# Reshaping a nanobody against a HicB-like antitoxin

The target is a protein containing a HicB-like antitoxin domain, from a toxin-antitoxin system, and the sequence shown may be only one domain of it. Its binding site spans strands, loops and helices. The binder is a nanobody of 113 residues.

Target sequence: MKFAPKGKGSGVKSHIFKVVIEEDRFEDGRKAYHASCPALWGCHTWGHTAEEALANIQEAVELYVEDLRAAGEPIPVDPDRGAVEWPSPSVAINV

Starting nanobody: QVQLVESGGGLVQPGRSLRLSCAASGYSLSRHMMAWYRQAPGKQRELVASILFARITTYADSVKGRFTISRDNGKNTVYLQMNSLKPEDTAVYYCNVNGNEYWGQGTQVTVSS

Predicted complex (target, then binder):
Amino acid sequence: MKFAPKGKGSGVKSHIFKVVIEEDRFEDGRKAYHASCPALWGCHTWGHTAEEALANIQEAVELYVEDLRAAGEPIPVDPDRGAVEWPSPSVAINV
Amino acid sequence: QVQLVESGGGLVQPGRSLRLSCAASGYSLSRHMMAWYRQAPGKQRELVASILFARITTYADSVKGRFTISRDNGKNTVYLQMNSLKPEDTAVYYCNVNGNEYWGQGTQVTVSS
Repeated sequence: MKFAPKGKGSGVKSHIFKVVIEEDRFEDGRKAYHASCPALWGCHTWGHTAEEALANIQEAVELYVEDLRAAGEPIPVDPDRGAVEWPSPSVAINV
Repeated sequence: QVQLVESGGGLVQPGRSLRLSCAASGYSLSRHMMAWYRQAPGKQRELVASILFARITTYADSVKGRFTISRDNGKNTVYLQMNSLKPEDTAVYYCNVNGNEYWGQGTQVTVSS
């Protein structure tokens, strides 16, 4: 999961979101990978591989957060749905 | 409650085009994934295309390059442009929001000579 740094200053924080990737099916019966972000209502996408689904949901979460900020809405912090705020910059890697 | 109304289906010859529309009413869905599924007789309902934020799109391989999903958030409407139609595209096409819970009644597409 990539993290895009916020602007500079003493208050730089990270917002980290759990994502869920599950197997699903396309209309031709081939595997699809459904990706969702539980803390962001409506944030769902698919990919042909787990890697593609992960890349798609990462872009979706970034756009969703950008849209929330543009609308003046708070970025969700809900540990039960896997949305947390970390008080400093962070780096995430998938292993 | 969200209501979805599909339109634009019909009987067409192979190689022709159709444009399906799905109008959503009630709640603004600009942040929600919207999708087209289809169901042929005797088969399960299957994902054809999905769109999120008018940019993040996914297509089944069988329709890639022929079908285009798009949305107009001002009209709260999702479209499926279906070009180069084949008999195998014959199905009832359903609009969907968020992958499971909101479905329209469907619109029949029949591709036959």

Residues are numbered sequentially along each chain, without an antibody numbering scheme. The target's strands present Asp24, Phe26, His34, His44 and Trp46, and its loops add Trp41, Gly42, Cys43 and Glu73. Its helices mix acidic Glu59 and Asp67 with Ala60, Leu63 and Tyr64.

All structures and binding changes here are computed, not measured in the lab. Each step makes a substitution in the baseline, the best design so far.

## Step 1: M33Q

The binder bearing M33Q is predicted to engage the target more tightly than the starting design does. In CDR1, glutamine keeps methionine's backbone hydrogen bond to target Gly42 and its packing against His44 and Trp46. Binder Leu47 gains a backbone hydrogen bond with target Arg25. An amide may suit this partly polar surface, though the local contacts are unchanged. M33Q enters the baseline.

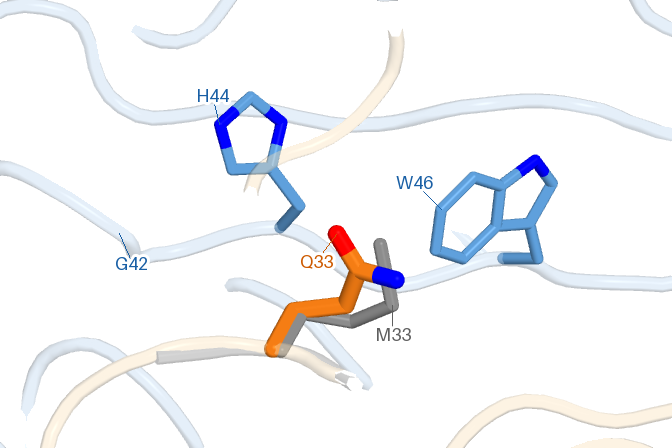
M33Q beside target Gly42, His44 and Trp46, with the old side chain gray, the new one orange and target residues blue. Each close-up shows one of several predicted models, with close polar atoms joined by dashes; the description keeps to bonds found in a majority of the models.

## Step 2: N98Q

The model's output for N98Q is greatly impaired binding. Asn98 in CDR3 only grazes target Trp41, Gly42 and His44, yet the variant cannot be placed reliably on the target. Glutamine keeps the amide but carries it one carbon farther out, so reach probably matters here.

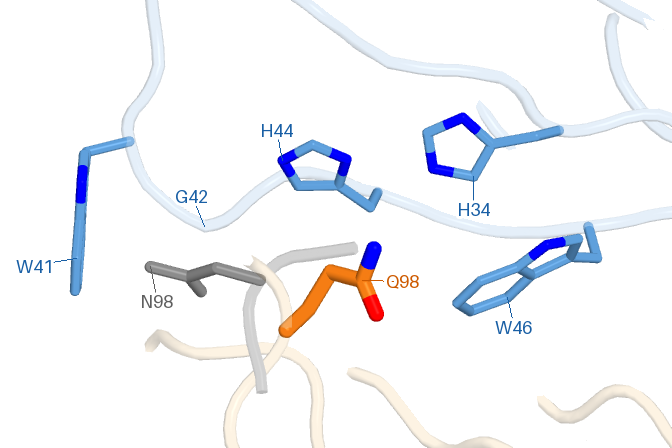
N98Q with target His34, Trp41, Gly42, His44 and Trp46.

## Step 3: R55G

The R55G variant's predicted binding falls far short of the baseline's. Arg55 in CDR2 forms a salt bridge with target Glu59, and with glycine no dependable complex emerges. Losing the charge pair is a likely cause, although glycine may also loosen the loop.

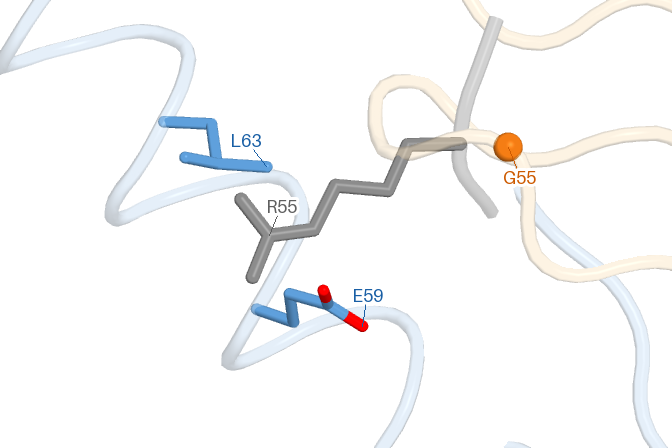
R55G near target Glu59 and Leu63.

## Step 4: T57I

For T57I, the computed call is much better binding. Neither threonine nor isoleucine at this CDR2 position keeps a steady contact with the target. Elsewhere, binder His32 now rests against target Tyr64, while binder Asn98 meets target Trp41 and hydrogen bonds to the Gly42 backbone. The benefit therefore seems indirect, perhaps because isoleucine steadies the stretch holding binder Ile56 and Thr58. T57I joins M33Q in the baseline.

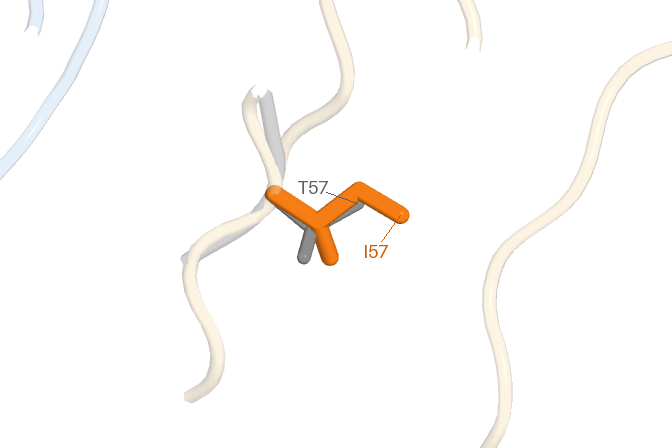
T57I, with no target residue close enough to be drawn.

## Step 5: S50V

With S50V, the binder is expected to bind far less tightly. Ser50 in CDR2 lies against target Trp46, and the valine variant finds no convincing binding arrangement. A branched side chain may crowd the indole ring, or the serine hydroxyl may help shape the binder locally.

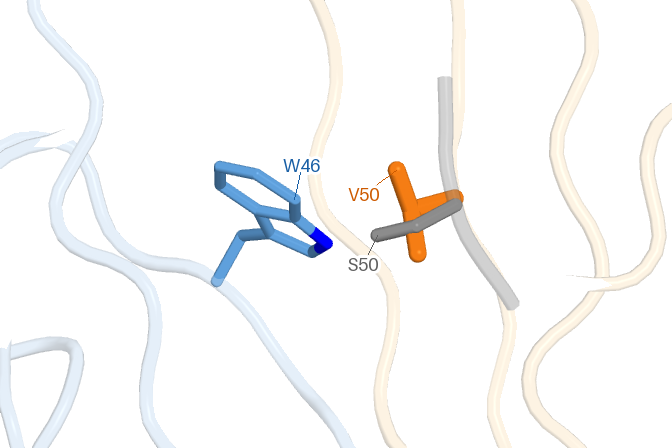
S50V next to target Trp46.

## Step 6: R31Y

The binder bearing R31Y is predicted to hold the target much less tightly than the baseline does. Arg31 in CDR1 lies along target Tyr64 and Asp67 and forms salt bridges with Asp67 and Glu73. With tyrosine, the binder's placement becomes uncertain. A rigid, neutral ring presumably cannot replace arginine's guanidinium group at this acidic patch.

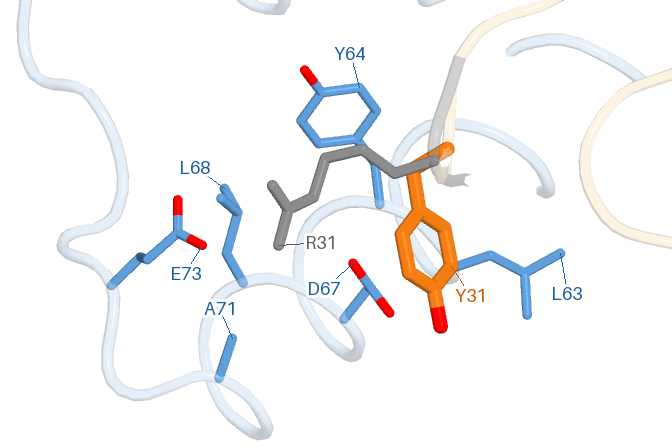
R31Y laid onto the earlier design's pose, near target Tyr64, Asp67 and Glu73.

## Step 7: R31S

For R31S, the model reports severely impaired binding. Serine only brushes target Trp41, Gly42, Tyr64 and Asp67, and arginine's salt bridges disappear. Binder Phe53 also loses its contact with target Asp67. A short, uncharged side chain apparently leaves this patch without a suitable partner.

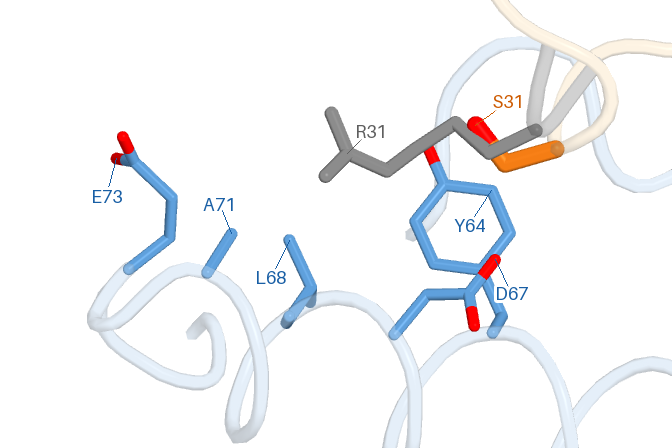
R31S with target Tyr64, Asp67, Leu68, Ala71 and Glu73.

## Step 8: L52I

In modelled binding, the L52I variant underperforms the baseline. Leu52 in CDR2 sits against target Cys43 and Ala60, whereas isoleucine keeps only Ala60. A new hydrogen bond from binder Glu101 to target Trp41 does not make up the difference. These side chains are isomers, which points to shape: branching nearer the backbone seems to fit less well.

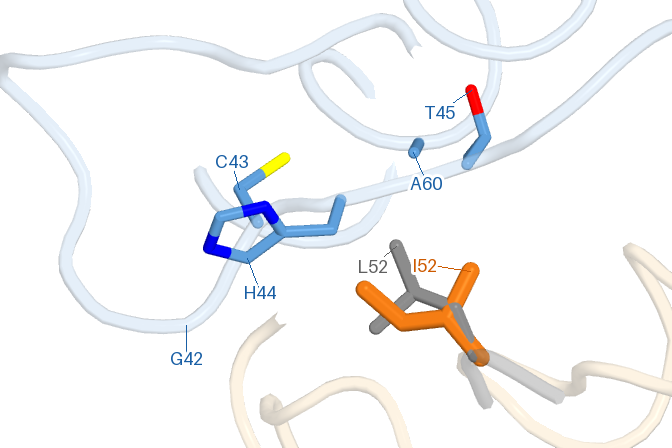
L52I among target Gly42, Cys43, His44, Thr45 and Ala60.

## Step 9: N98V

The computed call on N98V is far worse binding. In the present baseline, Asn98 nestles against target Trp41 and Gly42 and hydrogen bonds to His44 and the Gly42 backbone. Valine yields no trustworthy complex. Its side chain cannot hydrogen bond, and together with N98Q this suggests a need for a polar group at just asparagine's length.

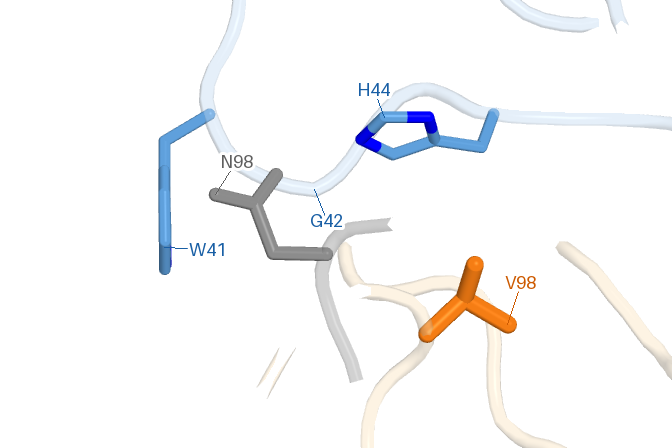
N98V beside target Trp41, Gly42 and His44.

## Step 10: V97I

With V97I, the binder is expected to bind less tightly. Valine and isoleucine at this CDR3 position each touch target Trp41, and binder Tyr37 even gains packing against target Asp24. The contacts do not explain the decline.

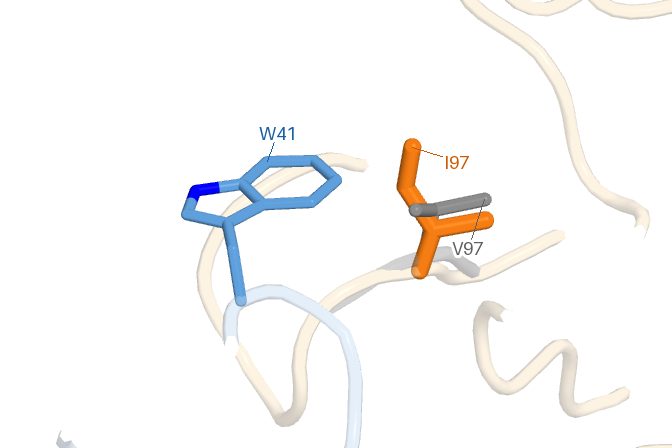
V97I next to target Trp41.

## Step 11: G99E

The binder bearing G99E is predicted to engage the target far less tightly than the baseline does. Gly99 in CDR3 makes only glancing contact with target His34 and His44. Glutamate reaches His34 and Trp46 but brings its negative charge close to target Asp24, and binder Glu46 likewise ends up near target Glu27.

Binder Glu101 gains a hydrogen bond to target Trp41. However, binder Tyr37 and Leu47 lose theirs to target Asp24 and Arg25, respectively, and binder Phe53 leaves target Asp67. Charge repulsion plausibly outweighs the added packing.

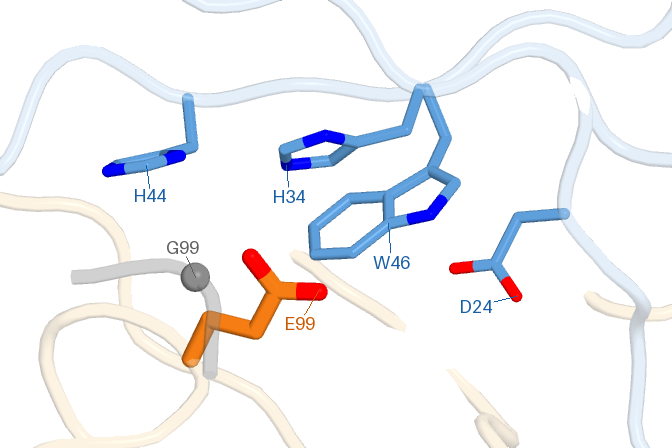
G99E with target Asp24, His34, His44 and Trp46.

## Step 12: L52A

The model's output for L52A is sharply impaired binding. Where leucine contacts target Cys43 and Ala60, alanine offers only a methyl group, and no well-defined complex results. Read alongside L52I, this suggests that the position needs leucine's nonpolar volume as well as its shape.

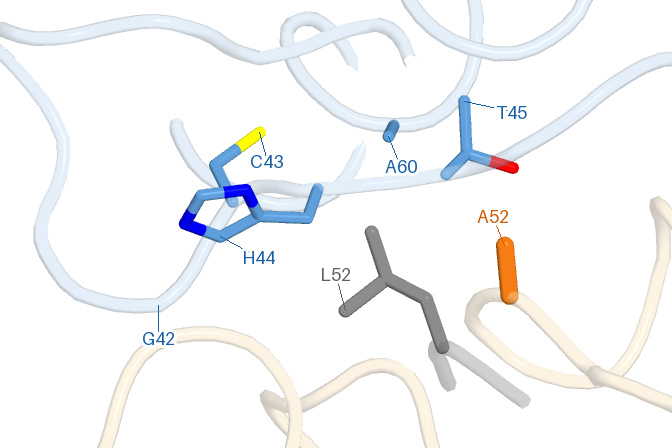
L52A among target Gly42, Cys43, His44, Thr45 and Ala60.

## Step 13: R31K

The R31K variant's predicted binding trails the baseline's by a wide margin. Lysine retains the packing against target Tyr64 and Asp67 and the salt bridges with Asp67 and Glu73. Elsewhere, binder His32 loses target Tyr64, and binder Asn98 loses its contact with target Trp41 and its bond to the Gly42 backbone. Positive charge alone appears insufficient, and arginine's broad, flat guanidinium may seat the binder in a way that lysine's amine cannot.

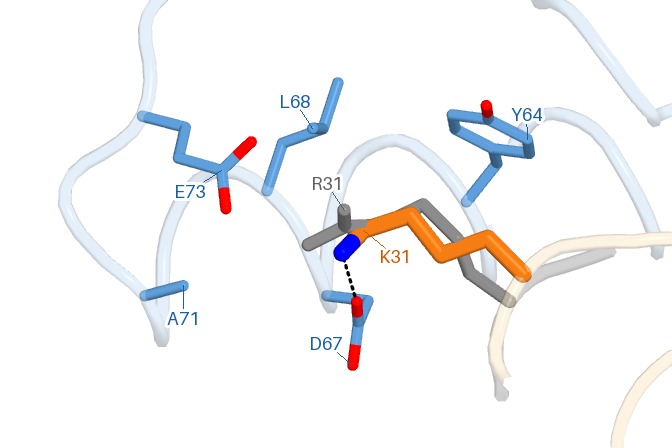
R31K with target Tyr64, Asp67, Leu68, Ala71 and Glu73.

## Step 14: G99Y

For G99Y, the computed call is better binding. Tyrosine lies against target His34, His44 and Trp46, a surface that glycine hardly reaches, and binder Glu101 gains a hydrogen bond to target Trp41. In exchange, binder His32 leaves target Tyr64, and binder Tyr37 and Leu47 lose their hydrogen bonds to target Asp24 and Arg25.

The contrast with G99E suggests that a neutral aromatic ring can fill the space beside these target rings without repelling Asp24. G99Y is carried forward with M33Q and T57I.

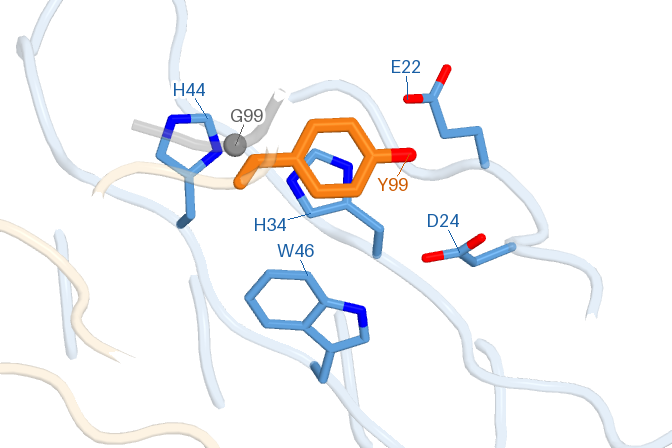
G99Y with target Glu22, Asp24, His34, His44 and Trp46.

## Step 15: H32T

With H32T, the binder is expected to bind about as tightly as before. Threonine preserves this CDR1 position's contacts with target Trp41 and Gly42, so the histidine ring seems dispensable. Binder Leu29 and Asn98 pick up contact with target Trp41, and Asn98 bonds to the Gly42 backbone, without a clear benefit. The baseline keeps His32.

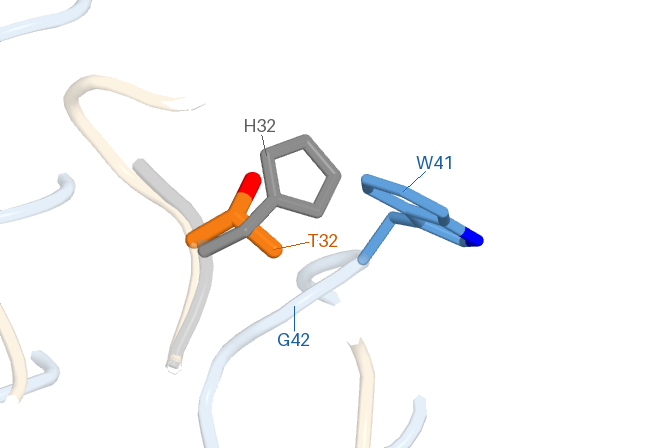
H32T beside target Trp41 and Gly42.

## Step 16: Y59E

The binder bearing Y59E is predicted to engage the target about as tightly as the baseline does. This CDR2 position hydrogen bonds to target His48 through its backbone, before and after, which probably explains why so different a side chain is tolerated. Binder Ala60 gains contact with target Glu27. The baseline keeps Tyr59.

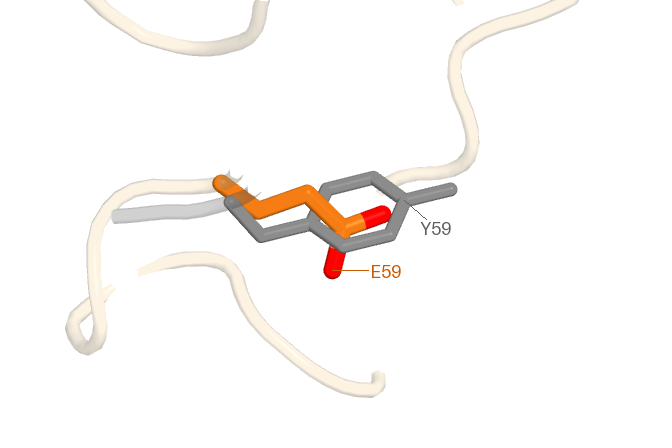
Y59E, with no target residue near enough to be drawn.

## The final design and what the predictions favor

The best design carries M33Q, T57I and G99Y. Its predicted binding is far better than the starting nanobody's, and its interface is modelled with confidence.

Final nanobody: QVQLVESGGGLVQPGRSLRLSCAASGYSLSRHQMAWYRQAPGKQRELVASILFARIITYADSVKGRFTISRDNGKNTVYLQMNSLKPEDTAVYYCNVNYNEYWGQGTQVTVSS

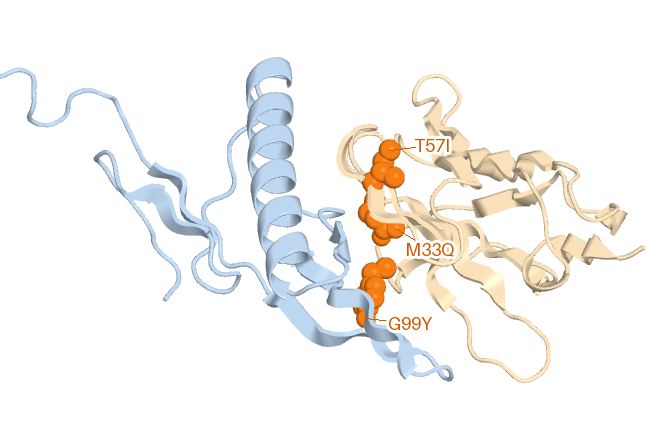
The whole final complex, with the target pale blue, the binder pale orange and the side chains changed by M33Q, T57I and G99Y as orange spheres.

On the target's helical side, the predictions favor arginines facing the acidic residues: binder Arg31 for target Asp67 and Glu73, and binder Arg55 for target Glu59. Nonpolar binder residues cover the surface nearby, with Phe53 and Ile56 against target Leu63 and Leu52 against target Cys43.

Around target Gly42, His44 and Trp46, they favor glutamine at binder position 33, a small serine at 50, asparagine at 98 and a neutral aromatic tyrosine at 99. Isoleucine is preferred at 57 despite making no steady contact, while position 32 tolerates threonine and 59 tolerates glutamate.

The predictions disfavor replacing either arginine, placing a negative charge near target Asp24, enlarging binder Ser50 to valine, trimming Leu52 or removing the amide of Asn98. Even conservative substitutions deserve caution against this target, since R31K, L52I, V97I and N98Q all weaken predicted binding.